# Nanobody substitutions against an Actinomycetes acyl carrier protein

Target, an acyl carrier protein from Actinomycetes: MPVESRDTVVKEVTRYIQDELLNGDRSAGLTTGTPLLGWGILNSIDTARLVGFIRERFGVRVPPGHIVEKHFKNIECIADLVVALSEAGARTEPARGET

Starting nanobody (the binder, numbered sequentially along its chain): EVQLVESGGGLVQPGGSLRLSCTASGMDLSIIAMGWYRQAPGNQRELAATIFRDGDTKYADSVKGRFTISRDKNTVYLQMNSLKPEDTAVYYCHLAGRDGGGRYRSYWGQGTQVTVSS

Modelled complex:
């Protein structure tokens, strides 16, 4: 599976949060450093929706143990997690032909 | 139905002060942020100040040091000192919050005119 660039992940996650979780309200002042949990922009329901989006858009399954504050505190951290999980999946997915 | 009622606008001379207030009523919301945006004729609406649930604040560069935002429960205040003609605008209250179902909601007031003129 192709690894998306970090910039692409940042843009797509930002768009999803802005359009789907914040209902297009650009007045919330969302930036990639915005503390999503500390400011209440993500609750548990919206975090689950975001994890579902990540799986659907990037093919990345976020393990339940990674759904923690250090990874989900802002968009930058989410993008780092998505890239790291995507790269780990690419390294572990064999490109072997049959012998 | 959520309603935002603004007050405190008016005409003031340069260097003067005004205090805007905005009270949210109508339904229970878990407030994420309340703030003030302004729009001068011919311009886009721009942030003046926002206060978040945890007490963090954000100000436009053009008002830093002159404007102070504060919140008491469902009421947000904007203390505007050292007013300049450039501050002339309609000031809109904004509320972002969550309803009883946890859904994000945002609301705008009708606006209050601030005019800074000698």
């Amino acid at each position: 599976m192709p690894v998306e660039s970090r910039d692409t992940v940042v843009k797509e996650v930002t768009r999803y949060i802005q359009d789907e979780l914040l209902n297009g309200d650009r007045s919330a002042g969302l930036t990639t450093g915005t503390p999503l949990l500390g400011w209440g922009i993500l609750n548990s329901i919206d975090t689950a929706r975001l994890v579902g989006f990540i799986r659907e858009r990037f093919g990345v399954r976020v393990p339940p143990g990674h759904i923690v504050e250090k990874h989900f505190k802002n968009i930058e951290c989410i993008a780092d997690l998505v890239v790291a999980l995507s790269e780990a999946g690419a390294r572990t997915e064999p490109a072997r032909g049959e012998t | 139905e959520v309603q935002l009622v603004e007050s405190g606008g008016g005409l003031v001379q340069p260097g003067g002060s005004l205090r805007l207030s905005c009270t949210a009523s109508g339904m229970d919301l878990s407030i994420i942020a309340m703030g003030w945006y302004r729009q001068a004729p011919g311009n886009q609406r721009e942030l003046a100040a926002t206060i978040f649930r945890d007490g963090d604040t954000k100000y436009a560069d053009s008002v830093k040091g002159r404007f102070t935002i504060s919140r008491d429960k469902n009421t947000v205040y904007l203390q505007m000192n050292s007013l300049k003609p450039e501050d002339t605008a309609v000031y809109y209250c904004h509320l972002a919050g969550r309803d009883g179902g946890g859904r994000y909601r945002s609301y705008w007031g009708q606006g209050t005119q601030v005019t800074v003129s000698s």

All structures and effects on binding described here were predicted computationally, not measured in a laboratory.

## 1. I to S at position 32

The first mutant changed I to S at binder position 32, in CDR1. I32 had no assignable contacts, since the starting design could not be placed reliably on the target. The modelled interaction became much stronger, and this mutant became the parent. S32 hydrogen-bonded to the backbone of target W39 and G40. A small hydroxyl side chain probably suited these exposed backbone groups, to which isoleucine could offer no polar partner.

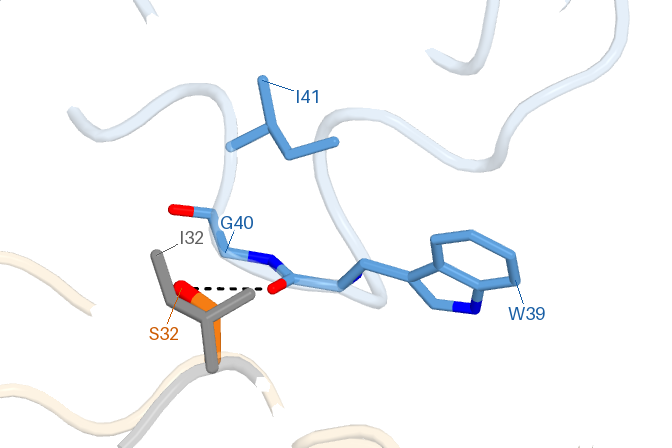
I to S at binder position 32 beside target W39, G40 and I41, with the old side chain in gray, the new one in orange and target residues in blue. Each close-up shows one of several predicted models, with close polar atoms joined by dashes; some don't hold up in repeat predictions, and the text doesn't count them.

## 2. H to A at position 94

Binder H94, at the base of CDR3, hydrogen-bonded to target loop residue S27. Substituting A was predicted to destabilize the complex greatly, so the parent was kept. No dependable binding arrangement emerged, perhaps because a methyl group could neither form that bond nor fill the space left by the ring.

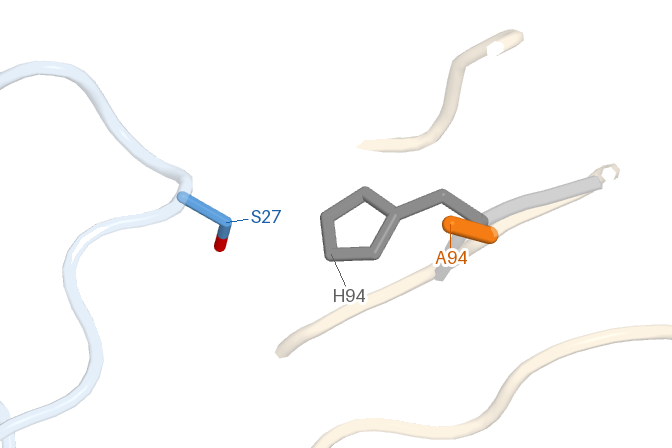
H to A at position 94, overlaid on the parent's pose, with target S27.

## 3. R to H at position 53

In CDR2, binder R53 lay against target G40. Changing it to H gave a large predicted loss and was not carried forward. H53 contacted target W39 instead. Binder S32 lost its hydrogen bond to the W39 backbone, binder D54 its backbone bond with target G38, and binder R103 its packing against target N23. The rigid ring may have fitted only by displacing its neighbors.

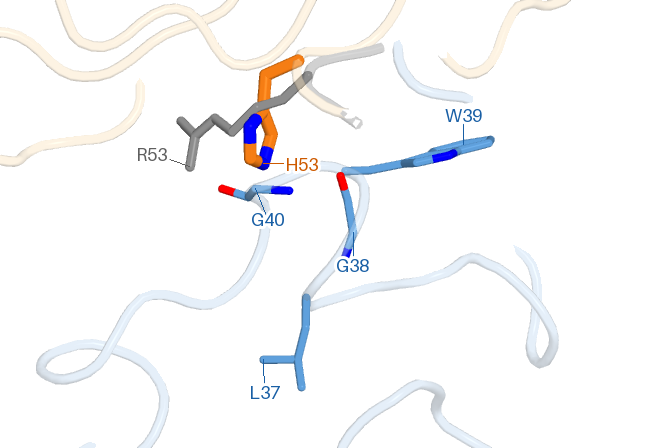
R to H at position 53, with target L37, G38, W39 and G40.

## 4. R to Y at position 53

The same arginine, resting on target G40, was next replaced with Y. The modelled interaction weakened sharply, and R53 stayed. Y53 only grazed target G38, and the binder shifted. Binder R98 gained a hydrogen bond to the G40 backbone, but binder R103 lost its hydrogen bond and packing with target N23. A bulky ring seemed hard to accommodate here.

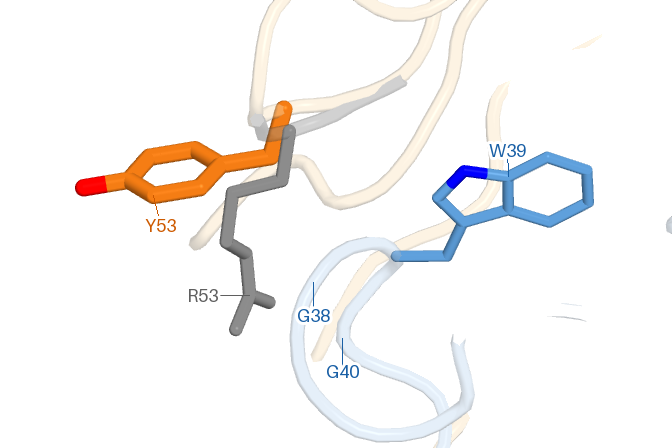
R to Y at position 53, with target G38, W39 and G40.

## 5. S to F at position 32

Binder S32, hydrogen-bonded to the backbone of target W39 and G40, was changed to F. A large predicted loss followed, leaving the parent in place. The model could not settle on a binding mode. Phenylalanine lacks the hydroxyl and was probably too large for a site so near the target backbone.

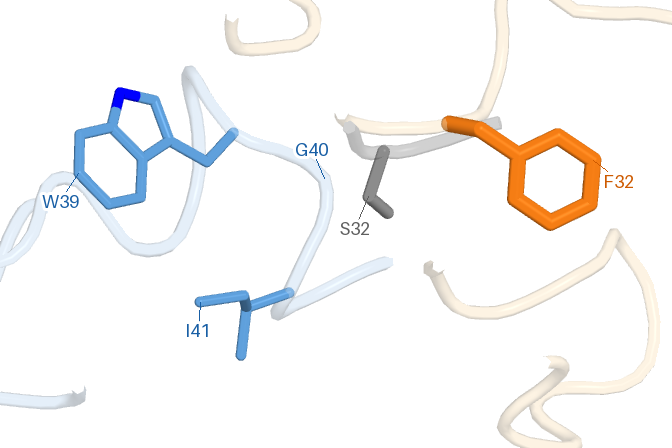
S to F at position 32, overlaid on the parent's pose, with target W39, G40 and I41.

## 6. R to F at position 98

Binder R98, in CDR3, formed a salt bridge with target D46 and hydrogen bonds to the backbone of target L21 and I41. Its substitution with F was predicted to destabilize the complex severely and was discarded. The mutant's placement was uncertain. Arginine can pair with a carboxylate while donating to backbone carbonyls, and a neutral ring presumably replaced neither function.

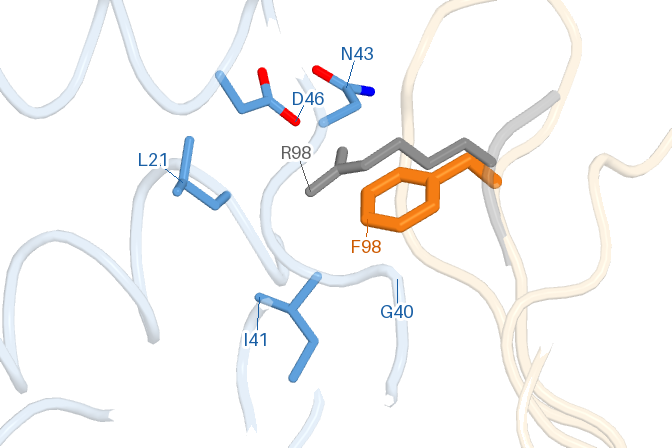
R to F at position 98, with target L21, G40, I41, N43 and D46.

## 7. S to Q at position 32

This mutant put Q in place of binder S32, whose partners were the backbone groups of target W39 and G40. The modelled interaction became far weaker, and serine was retained. No reliable complex was obtained. Glutamine can also form hydrogen bonds, so polarity alone appeared insufficient, and its greater length was the likely obstacle.

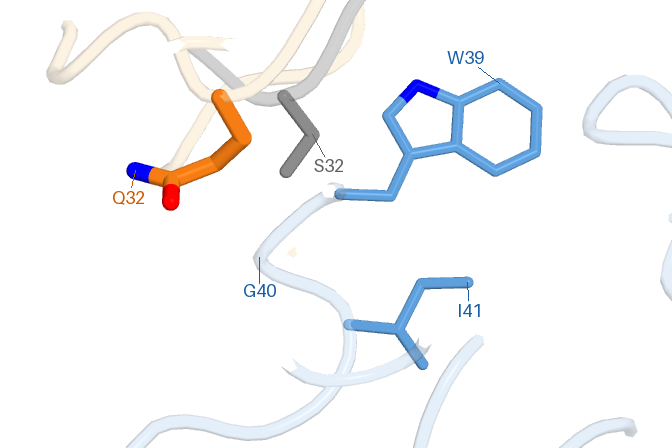
S to Q at position 32, with target W39, G40 and I41.

## 8. F to V at position 52

Binder F52, in CDR2, rested against the helical target residue W39. With V there, the predicted loss was large and the parent stood. The binder no longer had a well-defined position, plausibly because valine was too short to reproduce the broad contact between aromatic residues.

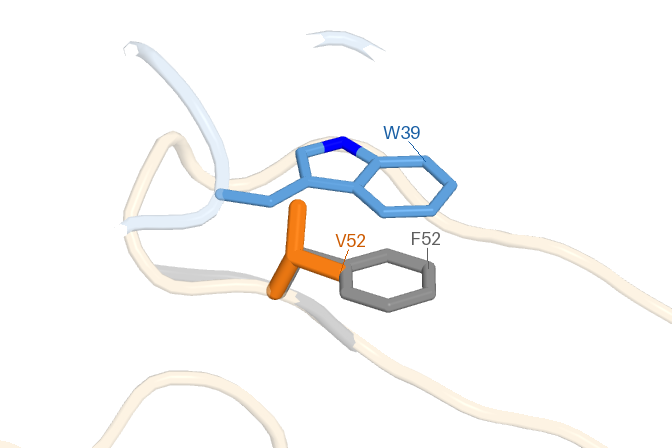
F to V at position 52, overlaid on the parent's pose, with target W39.

## 9. F to P at position 52

Binder F52 was then changed to P, again altering a contact with target W39. This was predicted to destabilize the complex markedly and was not adopted. Docking was again unresolved. Like valine, proline removed the aromatic surface, and its constrained backbone may also have distorted CDR2.

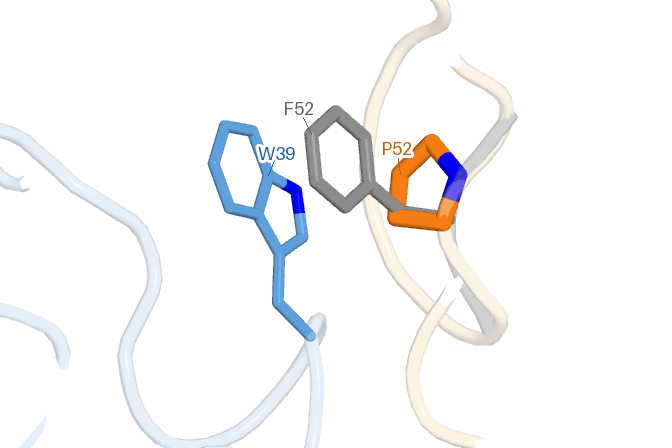
F to P at position 52, overlaid on the parent's pose, with target W39.

## 10. R to S at position 53

Serine was substituted for binder R53, the residue lying against target G40. The modelled interaction got much weaker, so the parent was unchanged. No trustworthy arrangement was found. Serine may have been too small to supply the packing that arginine's long side chain had provided.

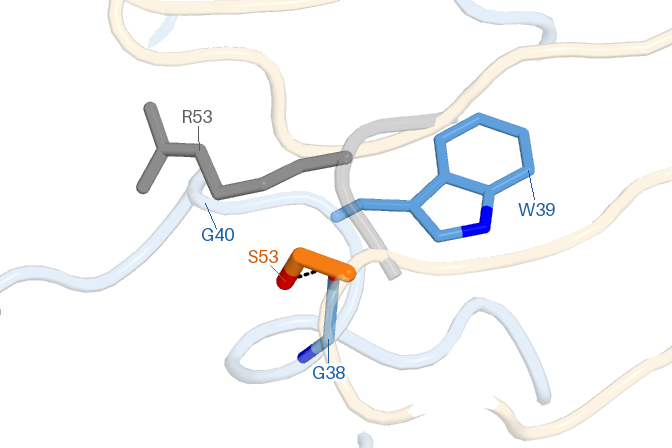
R to S at position 53, with target G38, W39 and G40.

## 11. D to V at position 54

Binder D54, in CDR2, touched target G38 and shared a backbone-to-backbone hydrogen bond with it. The change to V produced a large predicted loss and was dropped. The mutant could not be positioned with confidence. Valine has the same backbone groups, but its branched side chain may have disfavored the loop shape that presented them.

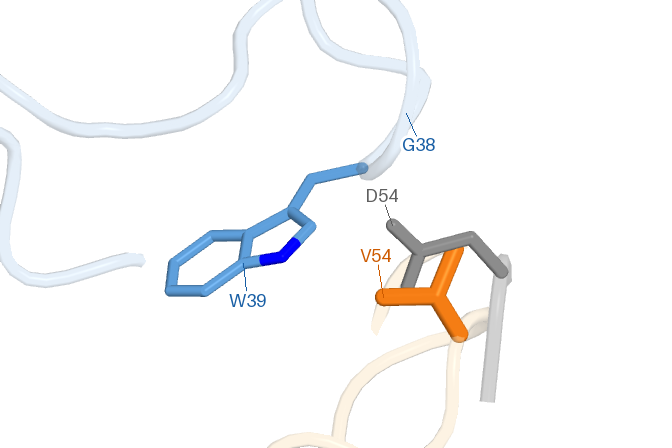
D to V at position 54, with target G38 and W39.

## 12. R to L at position 53

Binder R53, still in contact with target G40, was changed to L. This substitution was predicted to stabilize the complex, and the mutant became the new parent. L53 nestled against target W39, although hydrogen bonds from binder S32 to target G40 and from binder R103 to target N23 disappeared. Histidine had also reached W39, so contact alone did not explain the gain. A medium-sized aliphatic group probably fitted the tryptophan better than a ring or a short polar side chain.

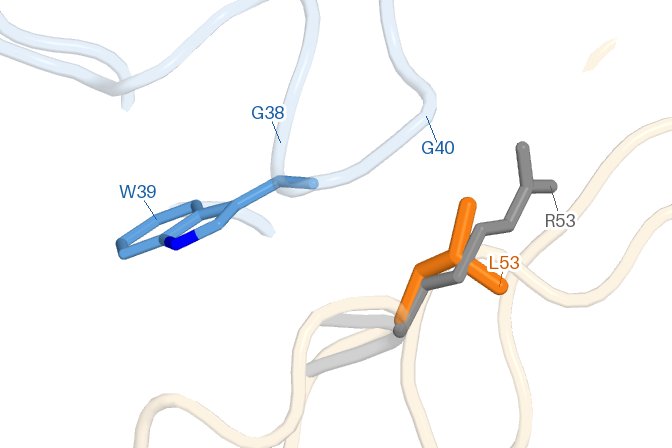
R to L at position 53, with target G38, W39 and G40.

## 13. Y to Q at position 104

In CDR3, binder Y104 lay across target L22 and D25, where a helix gives way to a loop. Replacing it with Q weakened the modelled interaction considerably, and tyrosine was kept. The binding mode became indeterminate. A flexible amide was probably a poor substitute for a flat ring covering the nonpolar L22.

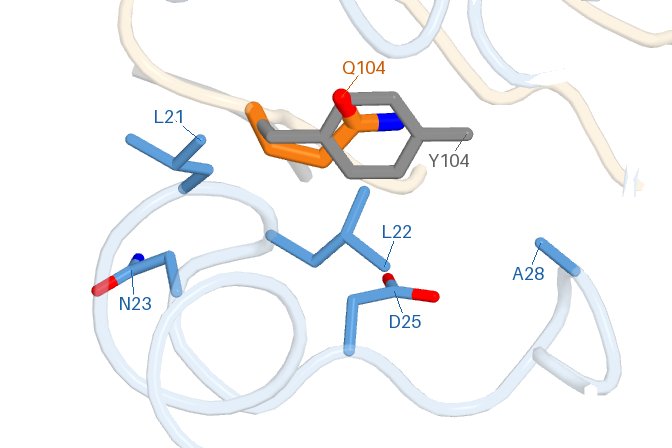
Y to Q at position 104, overlaid on the parent's pose, with target L21, L22, N23, D25 and A28.

## 14. D to I at position 56

Binder D56, in CDR2, both touched and hydrogen-bonded to target W39. The I mutant showed a large predicted loss and was set aside. It yielded no credible placement. Although tryptophan is mostly hydrophobic, its ring NH can donate a hydrogen bond, and this position may have needed an acceptor more than additional nonpolar surface.

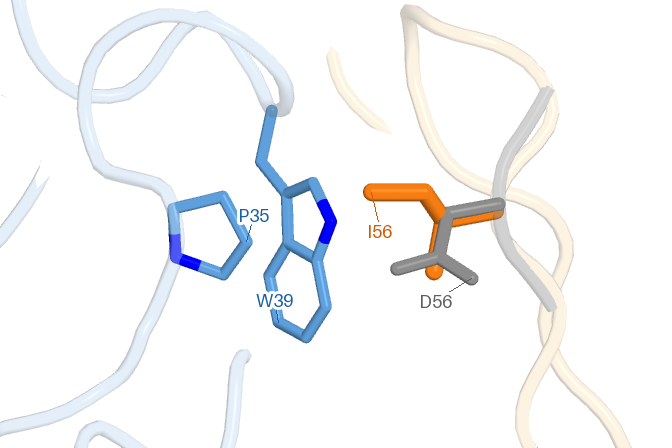
D to I at position 56, overlaid on the parent's pose, with target P35 and W39.

## 15. K to I at position 58

Binder K58, at the end of CDR2, only brushed target loop residues A28 and G29. Substituting I was predicted to destabilize the complex strongly, and the parent remained. The model gave no consistent docking. Such light contacts did not explain so large an effect, though lysine's charge or flexible reach may have mattered.

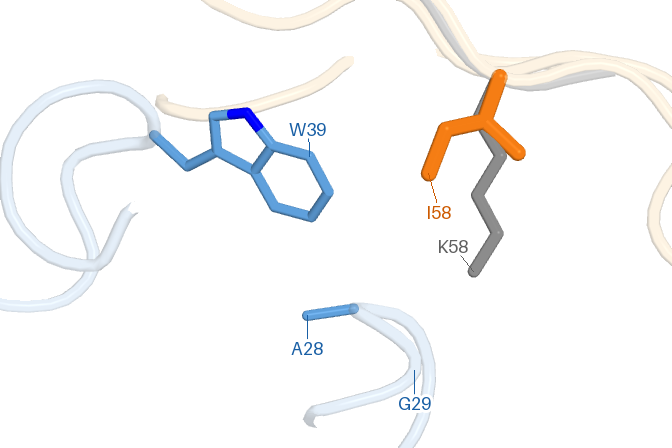
K to I at position 58, overlaid on the parent's pose, with target A28, G29 and W39.

## 16. D to N at position 54

Binder D54, with its packing and backbone hydrogen bond to target G38, was changed to N. The modelled interaction got stronger, making this mutant the parent. N54 preserved the G38 contacts and added a hydrogen bond to target W39, while binder K58 gained one to the backbone of target A28. Unlike valine, asparagine kept aspartate's shape, and its neutral amide, able to donate as well as accept, probably suited the site better.

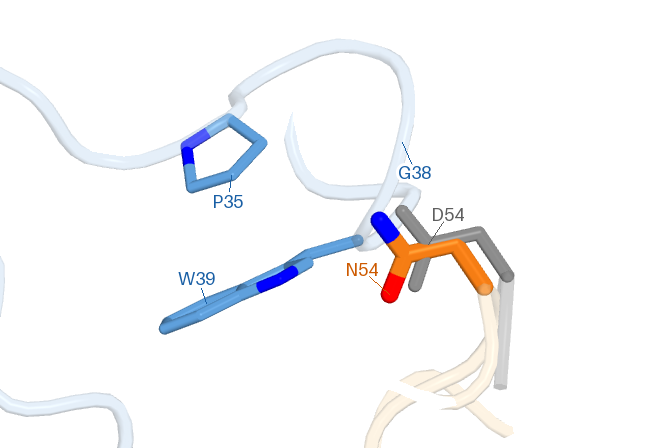
D to N at position 54, with target P35, G38 and W39.

## 17. S to L at position 32

Binder S32, now hydrogen-bonded only to the backbone of target W39, was replaced with L. The result was a large predicted loss, and S32 stayed. L32 pressed against target G40, and binder Y37 gained packing and a backbone-directed hydrogen bond with target S27. Binder N54 still bonded to target G38, but no longer through its own backbone. Binder L53 lost contact with W39, and binder R98 lost its bond to the backbone of target L21. Extra bulk at position 32 apparently unsettled the surrounding interface.

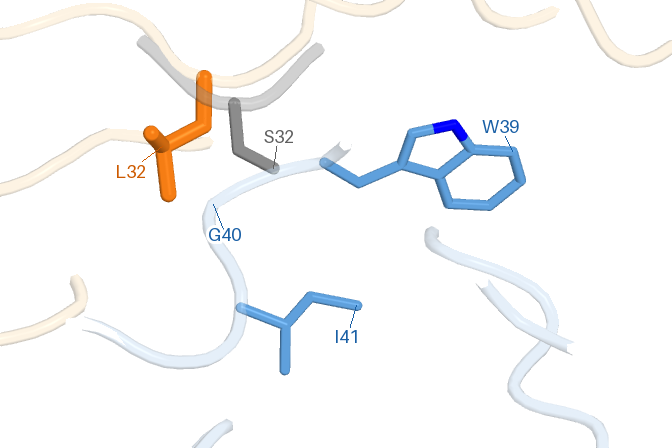
S to L at position 32, with target W39, G40 and I41.

## 18. A to L at position 33

Binder A33, in CDR1, made no persistent contact with the target. Changing it to L left the modelled interaction essentially unchanged, and the parent was retained. L33 reached target A28, and the backbone of binder Y104 gained a hydrogen bond to target N23, but binder K58 lost its bond to the A28 backbone. These changes may have offset one another.

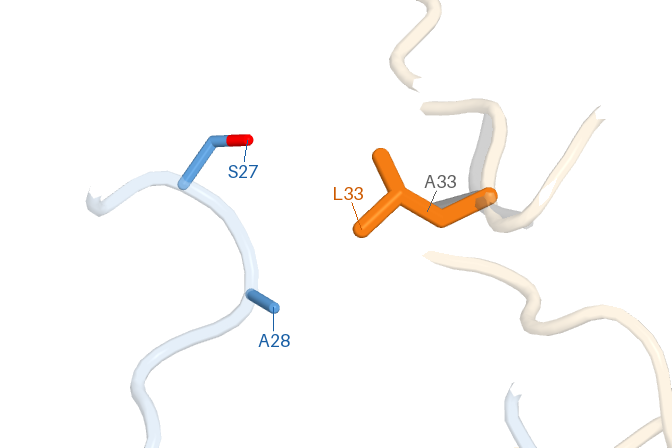
A to L at position 33, with target S27 and A28.

## 19. K to L at position 58

Binder K58, hydrogen-bonded to the backbone of target A28, was changed to L. The predicted loss was large, and the substitution was not kept. L58 had no lasting target contact. As with isoleucine, a shorter hydrocarbon side chain presumably could not stand in for an amine reaching toward this loop.

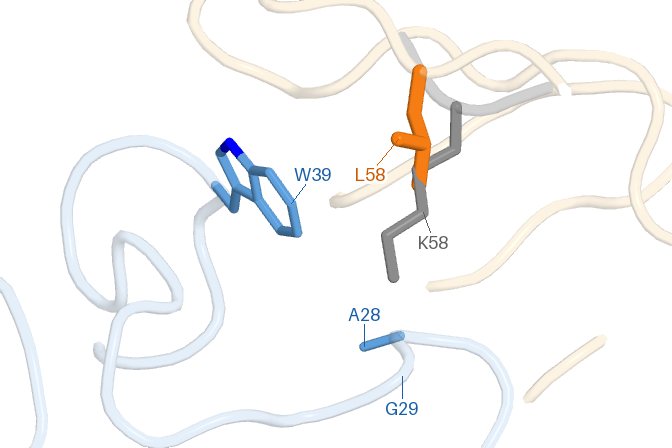
K to L at position 58, with target A28, G29 and W39.

## Final design and what the predictions favor

The best design was mutant 16, which combined I to S at position 32, R to L at position 53 and D to N at position 54. Its interface was modelled with confidence, and its predicted interaction was far stronger than that of the starting design.

Final sequence: EVQLVESGGGLVQPGGSLRLSCTASGMDLSISAMGWYRQAPGNQRELAATIFLNGDTKYADSVKGRFTISRDKNTVYLQMNSLKPEDTAVYYCHLAGRDGGGRYRSYWGQGTQVTVSS

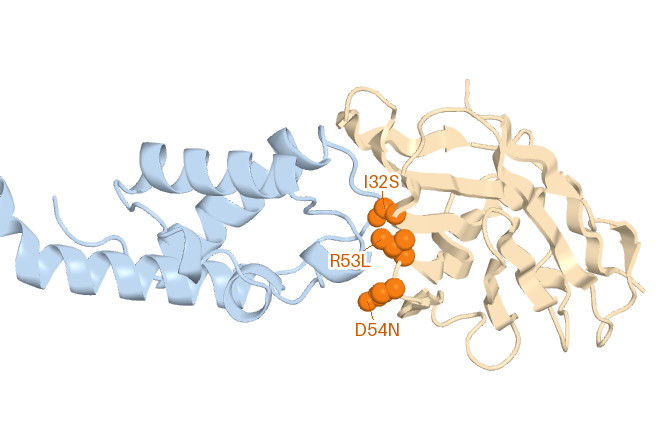
The whole final complex, with the target in pale blue, the binder in pale orange and side chains that differ from the start as orange spheres.

The predictions favored surrounding target G38 and W39 with both nonpolar and polar groups. On the binder, this meant a small hydroxyl at 32, an aromatic ring at 52, a medium aliphatic side chain at 53, a neutral amide at 54 and a hydrogen-bond acceptor at 56.

Elsewhere, they favored arginine at binder position 98 for target D46 and the L21 and I41 backbone, tyrosine at 104 over target L22 and D25, lysine at 58 toward target A28, and histidine at 94. Binder R103 contacted target N23, and binder S106 hydrogen-bonded to target D25 and S27, but neither was varied.

The predictions disfavored larger residues at binder position 32, rings or serine at 53, loss of the ring at 52, 94 or 104, and hydrophobic replacements at 54, 56, 58 or 98. Added bulk at 33 was tolerated without predicted benefit.